# Side-chain swaps in a minibinder against TsaE

The target was the tRNA threonylcarbamoyladenosine biosynthesis protein TsaE from an Acidimicrobiia bacterium.

Target sequence: MAPVTVYVSRGEGDTIALAGKLAAALGPGDVVALVGKLGSGKTRFAGGVASGLGVEGVVASPTFVMMREYCSGLVPFIHVDAYRIGSSLEFEDLDVWESARDGVLVIEWADLVARELPPNRLDVLISPDHAGGRTITIEPRGTWRNRSLPDPI

Starting binder sequence: MEEKYKELFKGIEFSEEQVKENFEAALYMIEENVKELRELYKENGGKINPKDVEVYVEAISFFLVFMKVLLESAKKNKEKKEKQ

Here is the predicted structure of the unmutated complex.
Amino acid sequence: MAPVTVYVSRGEGDTIALAGKLAAALGPGDVVALVGKLGSGKTRFAGGVASGLGVEGVVASPTFVMMREYCSGLVPFIHVDAYRIGSSLEFEDLDVWESARDGVLVIEWADLVARELPPNRLDVLISPDHAGGRTITIEPRGTWRNRSLPDPI
Amino acid sequence: MEEKYKELFKGIEFSEEQVKENFEAALYMIEENVKELRELYKENGGKINPKDVEVYVEAISFFLVFMKVLLESAKKNKEKKEKQ
């Protein structure tokens, strides 16, 4: 498998569609770490993953509550926003890993808690461009290097 | 190899703010790869498994090319500003 896969998204719809395709490769215990300083693309990507897992309703960024769990889909979907997490102890208090063991975890602002991230994960960099599109760069880590991703563009 | 990675960004431009944000993100991605490569090297007692090492080297190379693309956008943005 290639060490990095790049997808070009022409807008929000493409981003959501790609995230939904990625969801088909996700299962219990999987972690998707979203990186980028813009916020709007990360939450849309997270929503696309949730939709692909069959989660019903609107997925909103859990910035103020830090974590939300959605149980209406195929597996538990855990959505974390690390923007407001100020310490390793605060991160541990959320009990994220216990919640994510049997489901799929998506973490926004993952670079802020890099030391807490498991080695077996997908790192996803979302890079908006000037024309309103974005590049979505996926780097599989650990055991993900032996797993399949959606075809590159 | 560099040309292949640059082709992925053909026709894509980044604003001043987007350059700053993506450059910082690219640095993060490179740092994580260097960290893991260093750990692998130590765990293997200095032995090099080319397949495993090349994965990290190629990922680092991709993000270095991405940073070059961002610098090209920065130069272009500066030139537009000075002509206006």

All structures and binding effects described here came from computational prediction, and none was measured in a laboratory.

Trial 1. The swap Glu36Val, in the binder's second helix, was predicted to destabilize the complex. Glu36 had formed a salt bridge with the target's Arg141, and with valine there the binder could no longer be placed reliably. A short, uncharged side chain cannot pair with arginine, which probably accounts for the loss. The starting design remained the running best.

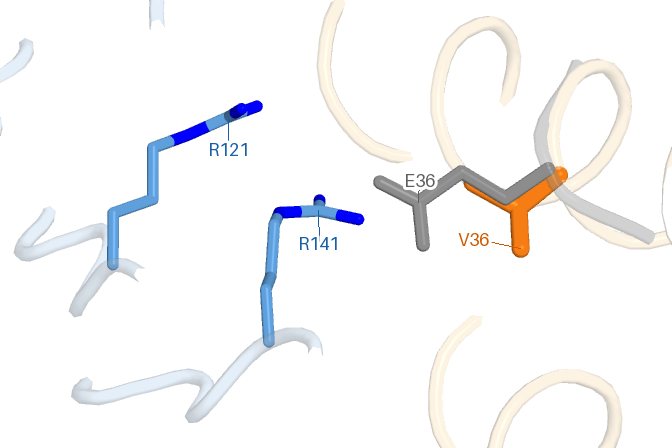
Glu36Val overlaid on the earlier pose, with the old side chain in gray, the new one in orange and the target's Arg121 and Arg141 in blue. Each close-up shows one of several predicted models, with close polar atoms joined by dashes; the text counts only contacts that most of the models share.

Trial 2. Tyr28Arg, in the same helix, was also predicted to destabilize the complex. The tyrosine had rested against the target's Val35, Asp111 and Ala114, whereas the variant had no dependable binding position. Despite the nearby aspartate, this patch seemed to prefer a flat ring to a flexible, positively charged chain.

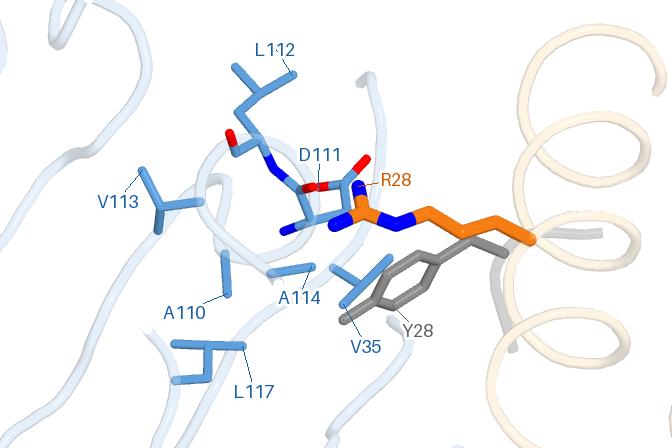
Tyr28Arg overlaid on the earlier pose, near the target's Val35, Asp111 and Ala114.

Trial 3. With Tyr28Phe, predicted stability was essentially unchanged. Phenylalanine met the same target residues, Val35, Asp111 and Ala114, suggesting that the ring did the work and the hydroxyl added little. The running best kept its tyrosine.

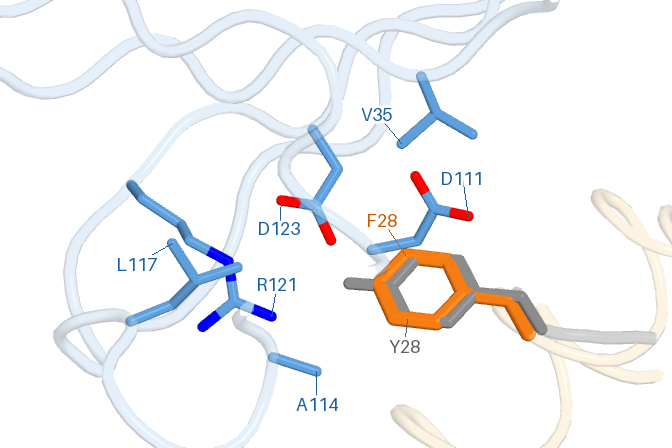
Tyr28Phe beside the target's Val35, Asp111 and Ala114.

Trial 4. Glu13Gln/Glu36Trp was predicted to destabilize the complex. Glu13, in the loop after the binder's first helix, had made a backbone-to-backbone hydrogen bond with the target's His130, while Glu36 had paired with the target's Arg141. No trustworthy arrangement emerged for the variant. Removing the charge at position 36 was again a plausible cause, although the two swaps could not be separated.

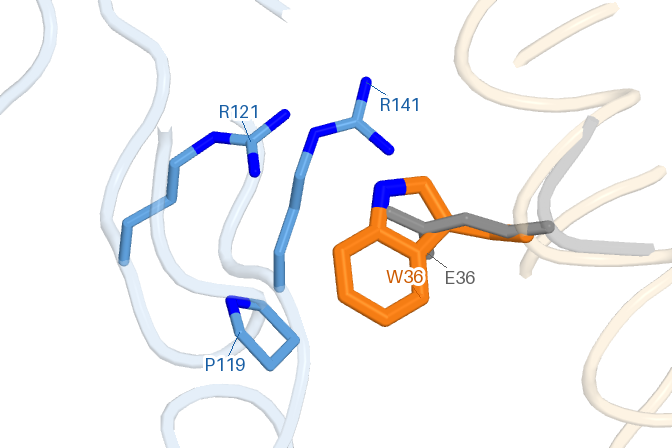
Glu36Trp overlaid on the earlier pose, near the target's Pro119, Arg121 and Arg141.

Trial 5. Tyr28Phe/Glu58Asp was predicted neither to stabilize nor to destabilize the complex appreciably. The ring at position 28 kept its neighbors, and in the binder's third helix aspartate touched the target's Pro3 as glutamate had. Shortening that acid appeared to matter little, and neither swap was kept.

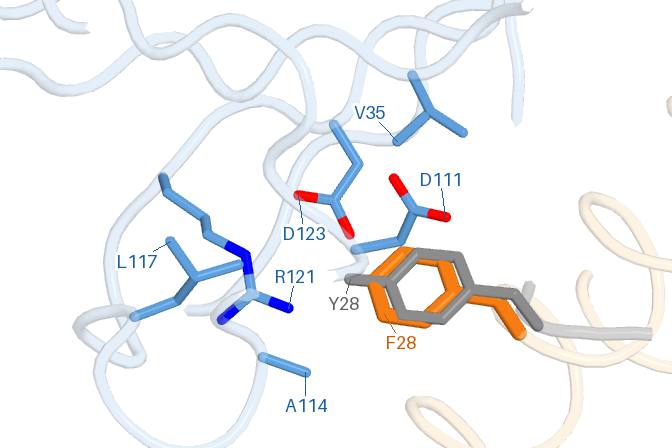
Tyr28Phe with the target's Val35, Asp111, Ala114 and Leu117.

Trial 6. The prediction for Tyr28Lys/Phe63Tyr was a destabilized complex. Lysine removed the ring facing the target's Val35, Asp111 and Ala114, and tyrosine added a hydroxyl to a third-helix ring that had lain against the target's Thr137. The variant's placement was uncertain. The result resembled that of arginine at position 28, but the second swap may have contributed.

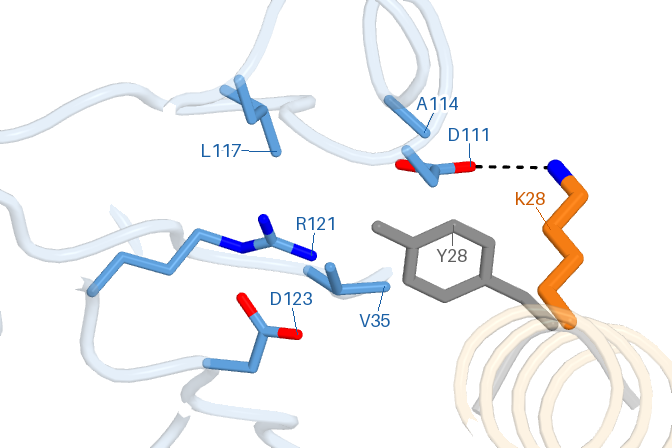
Tyr28Lys among the target's Val35, Asp111 and Ala114.

Trial 7. Glu58Thr/Phe63Trp was predicted to stabilize the complex greatly. Threonine stayed against the target's Pro3. Tryptophan kept phenylalanine's contact with the target's Thr137, reached Leu125 and formed a hydrogen bond to Glu139, all on target strands. Elsewhere, the binder's Phe9, Met29 and Phe66 gained contacts with the target's Val6, Val35 and Leu125, respectively, while the binder's Asn22 lost its packing against the target's Ser127. A broader ring with an NH donor offered an attractive explanation, though neither swap was tested alone. Both entered the running best.

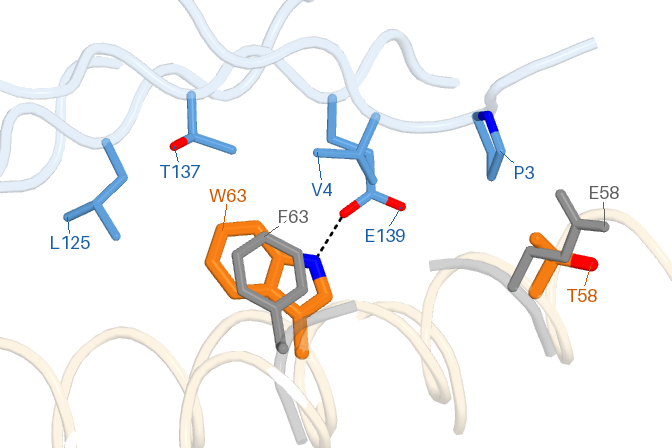
Glu58Thr/Phe63Trp with the target's Pro3, Leu125, Thr137 and Glu139.

Trial 8. Leu8Gln/Glu13Ile/Glu32Tyr was predicted to destabilize the complex severely. The swaps put a polar group where the first helix had touched the target's Val6, a branched residue where the loop had bonded to the target's His130, and a neutral ring where the second helix had formed a salt bridge with the target's Arg121. Without a reliable structure, the loss could not be assigned to any one of them.

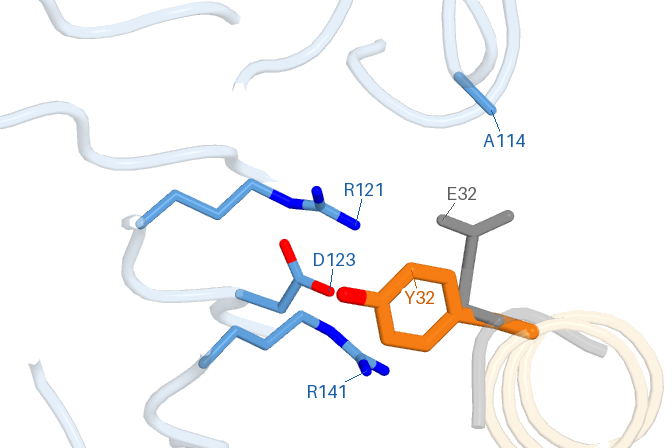
Glu32Tyr overlaid on the earlier pose, near the target's Ala114, Arg121, Asp123 and Arg141.

Trial 9. On its own, Leu8Ala was predicted to stabilize the complex. Alanine still touched the target's Val6, so a small nonpolar group apparently sufficed at this first-helix position. The contacts did not explain why it did better than leucine. Ala8 joined the running best.

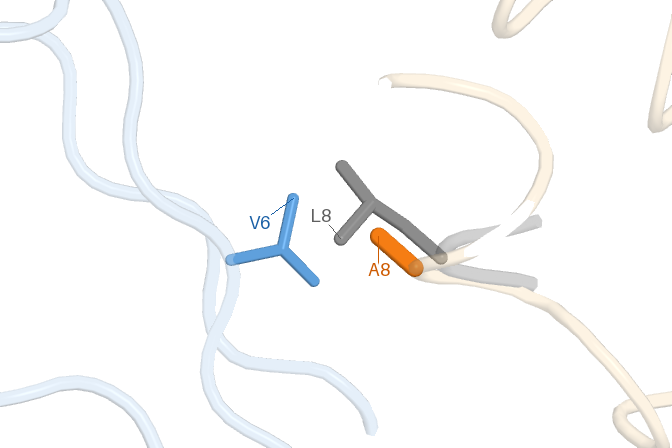
Leu8Ala next to the target's Val6.

Trial 10. For Gln18Tyr/Glu32Ala, a large destabilization was predicted. Gln18, in the binder's second helix, had hydrogen-bonded to the backbone of the target's Asp129 and His130, whereas tyrosine leaned on the target's Lys37 and Pro128. Alanine gave up Glu32's salt bridge to the target's Arg121 and a backbone hydrogen bond with Arg141. The binder's Tyr28 found new partners, but its Phe9, Phe14 and Met29 lost contacts. Removing polar anchors at separate points along the helix may have shifted the interface.

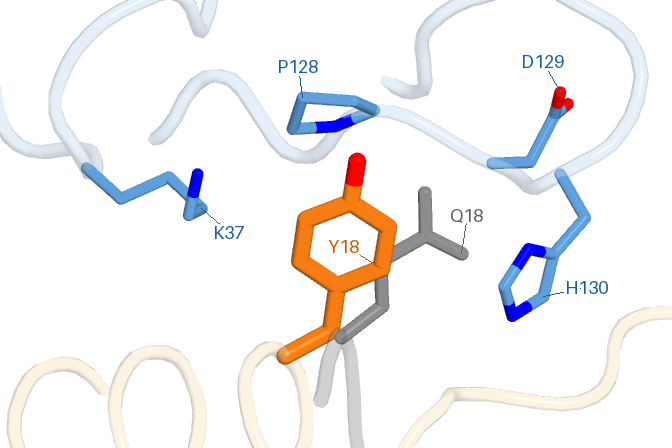
Gln18Tyr with the target's Lys37, Pro128, Asp129 and His130.

Trial 11. Gln18Asn/Asn33Gln was predicted to destabilize the complex sharply. Both swaps preserved an amide, shortening the side chain that had reached the backbone of the target's Asp129 and His130 and lengthening the one that had bonded to the target's Glu139. No convincing bound arrangement resulted. Hydrogen bonds depend on distance and angle, so reach probably mattered at one or both of these second-helix positions.

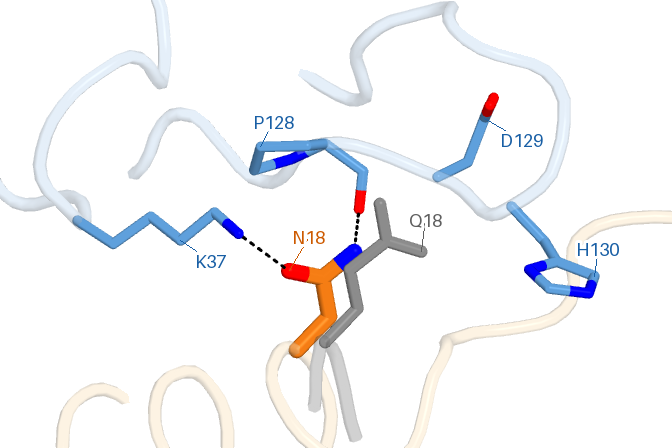
Gln18Asn near the target's Pro128, Asp129 and His130.

Trial 12. In the third helix, Phe62Trp was predicted to destabilize the complex greatly. Phenylalanine had nestled among the target's Val4, Val6 and Thr137, but tryptophan lay against Pro3 and Val4, leaving Val6 and Thr137 behind. New contacts from the binder's Tyr5 to the target's Val6, and from its Gln18 to the target's Pro128 backbone, did not compensate. The larger ring seemingly did not fit where phenylalanine had.

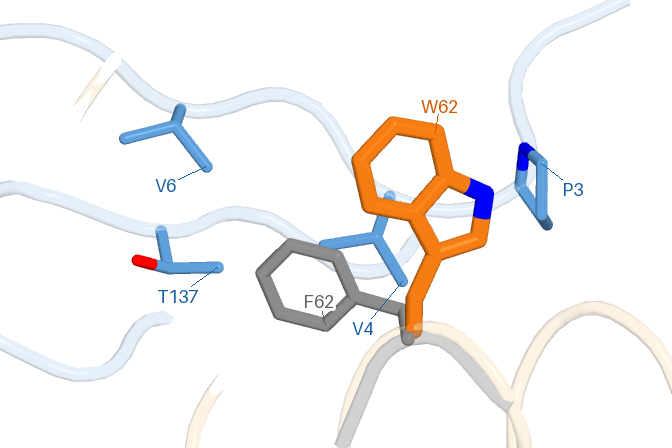
Phe62Trp among the target's Pro3, Val4, Val6 and Thr137.

Trial 13. Phe14Gln/Val55Asp strongly destabilized the predicted complex. In the binder's loop, Phe14 had covered the target's Pro128 and Asp129, and glutamine found no lasting partner. In the third helix, Val55 had leaned on the target's Arg145, while aspartate only grazed the target's Met1 and Pro3. The loop's contacts rearranged, and the binder's Phe9 lost the target's Val6 and Thr135. Both swaps replaced nonpolar surface with groups that favor water, and either could have been costly.

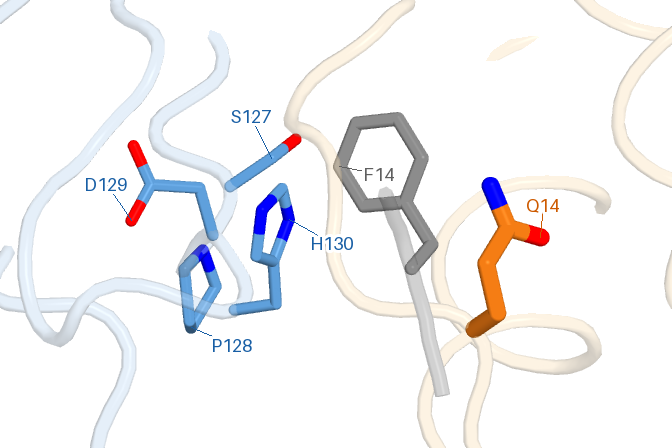
Phe14Gln beside the target's Ser127, Pro128, Asp129 and His130.

Trial 14. Glu13Ser/Gln18Met was likewise predicted to destabilize the complex severely. Ser13 lost the backbone bond to the target's His130 and scarcely reached that loop. Met18 touched the target's Pro128 and Asp129 but lacked the amide for glutamine's hydrogen bonds. The binder's Phe14 also came away from those two residues, suggesting that the contacts along this target loop depended on one another.

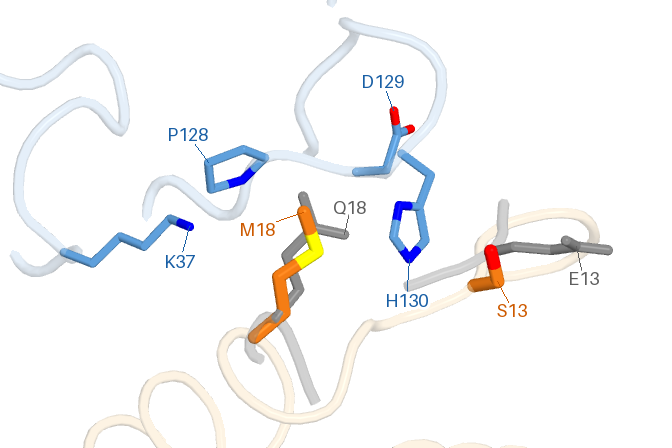
Glu13Ser/Gln18Met with the target's Lys37, Pro128, Asp129 and His130.

Trial 15. Met29Phe/Glu32Arg, both in the second helix, was predicted to stabilize the complex. Phenylalanine retained methionine's contacts with the target's Val35 and Asp123 and added Leu125. Arginine gave up the salt bridge to the target's Arg121 and settled against Ala114, with Arg121's like charge still close. The binder's Asn33 also gained a hydrogen bond to the target's Arg141. The added packing and bonding may have outweighed the repulsion, but neither swap could be credited alone. The pair was carried into the running best.

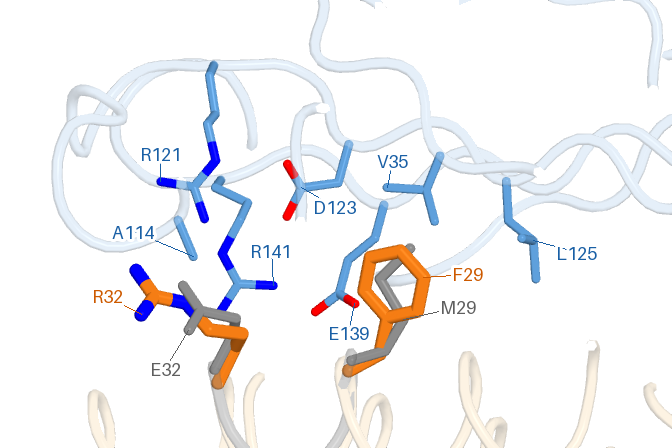
Met29Phe/Glu32Arg with the target's Val35, Ala114, Arg121, Asp123 and Leu125.

Trial 16. Gln18Tyr, this time alone, was predicted to destabilize the complex greatly. Tyrosine again exchanged hydrogen bonds to the backbone of the target's Asp129 and His130 for contact with Lys37 and Pro128, and fresh contacts from the binder's loop did not make up the difference. This swap was therefore enough for a large loss, supporting the inference that glutamine's amide anchored this part of the interface.

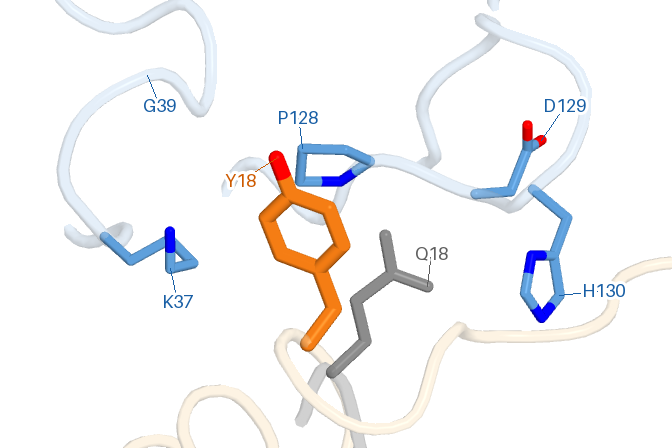
Gln18Tyr near the target's Lys37, Gly39, Pro128, Asp129 and His130.

Trial 17. With Glu36Gln, the complex was predicted to be destabilized. In the running best, Glu36 formed salt bridges with the target's Arg141 and Arg145, whereas glutamine offered only a hydrogen bond to Arg141. Because the two side chains are nearly the same size, the comparison pointed to negative charge, in keeping with the valine and tryptophan results.

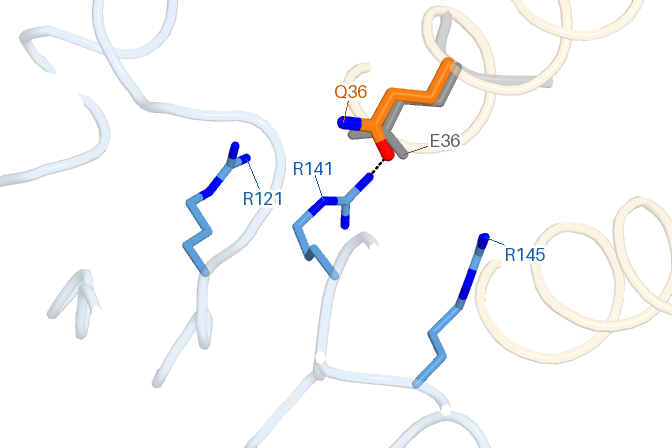
Glu36Gln beside the target's Arg121, Arg141 and Arg145.

Trial 18. A large destabilization was predicted for Glu21Asn/Asn33Asp. In the second helix, Glu21 had lain against the target's Lys37, and Asn33 had hydrogen-bonded to the target's Glu139 and Arg141. The variant could not be positioned with confidence. Aspartate lacks asparagine's donor group and might repel Glu139, although the swap at position 21 could also have played a part.

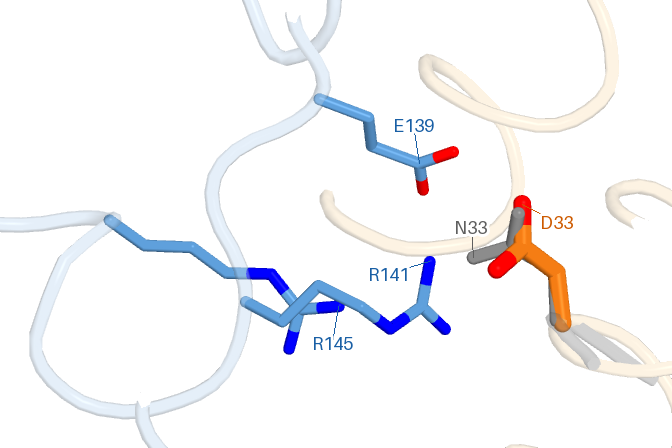
Asn33Asp overlaid on the earlier pose, near the target's Glu139, Arg141 and Arg145.

Trial 19. Glu21Asp/Val55Ala/Thr58Asn was predicted to stabilize the complex. The shorter Asp21 and Ala55 maintained contact with the target's Lys37 and Arg145, respectively, while Asn58 left the target's Pro3 without finding a steady partner. The binder's Ile12 gained contact with the target's Thr135, but the target's Arg145 lost its salt bridge to the binder's Glu36 and its hydrogen bond to the binder's Tyr56. These mixed changes did not readily explain the gain. All three swaps were kept.

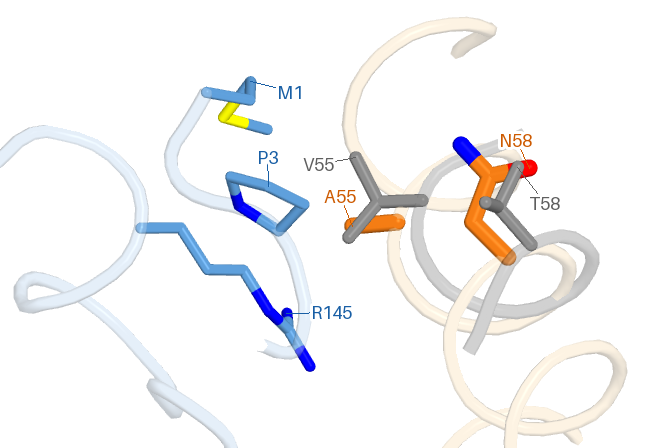
Val55Ala/Thr58Asn with the target's Met1, Pro3 and Arg145.

The best design overall was that of trial 19, carrying Leu8Ala/Glu21Asp/Met29Phe/Glu32Arg/Val55Ala/Glu58Asn/Phe63Trp relative to the start. It was predicted to form a far more stable complex than the starting design, with a confidently modelled interface.

Final binder sequence: MEEKYKEAFKGIEFSEEQVKDNFEAALYFIERNVKELRELYKENGGKINPKDVEAYVNAISFWLVFMKVLLESAKKNKEKKEKQ

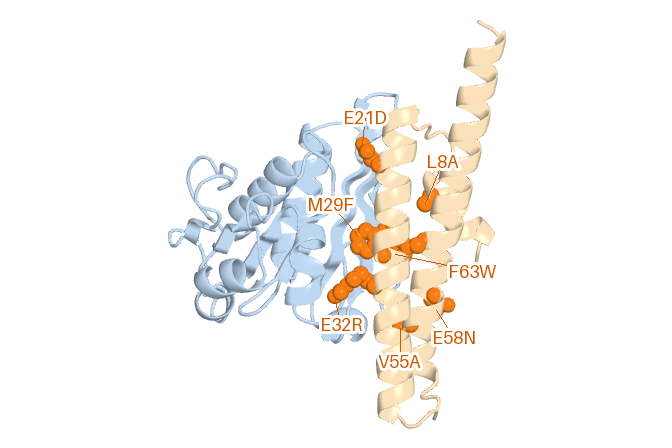
The whole final complex, with the target in pale blue, the binder in pale orange and the side chains that differ from the start as orange spheres.

Taken together, the predictions favored aromatic rings matched in size to their sites. Binder position 28 accepted tyrosine or phenylalanine against the target's Asp111 and Ala114, and position 62 preferred phenylalanine against the target's Val4, Val6 and Thr137. The binder's Phe29 and Trp63, each introduced alongside another swap, both reached the target's Leu125. Alanine sufficed at binder positions 8 and 55, and positions 32 and 58 did not need to stay acidic.

The favored polar anchors were the binder's Gln18 on the backbone of the target's Asp129 and His130, its Asn33 between the target's Glu139 and Arg141, and its negatively charged Glu36 facing the target's Arg141. The predictions argued against a positive charge at binder position 28, tryptophan at 62, a neutral residue at 36 and replacing Gln18. On the weaker evidence of combined swaps, they also favored leaving the binder's Glu13, Phe14 and Asn33 as they were.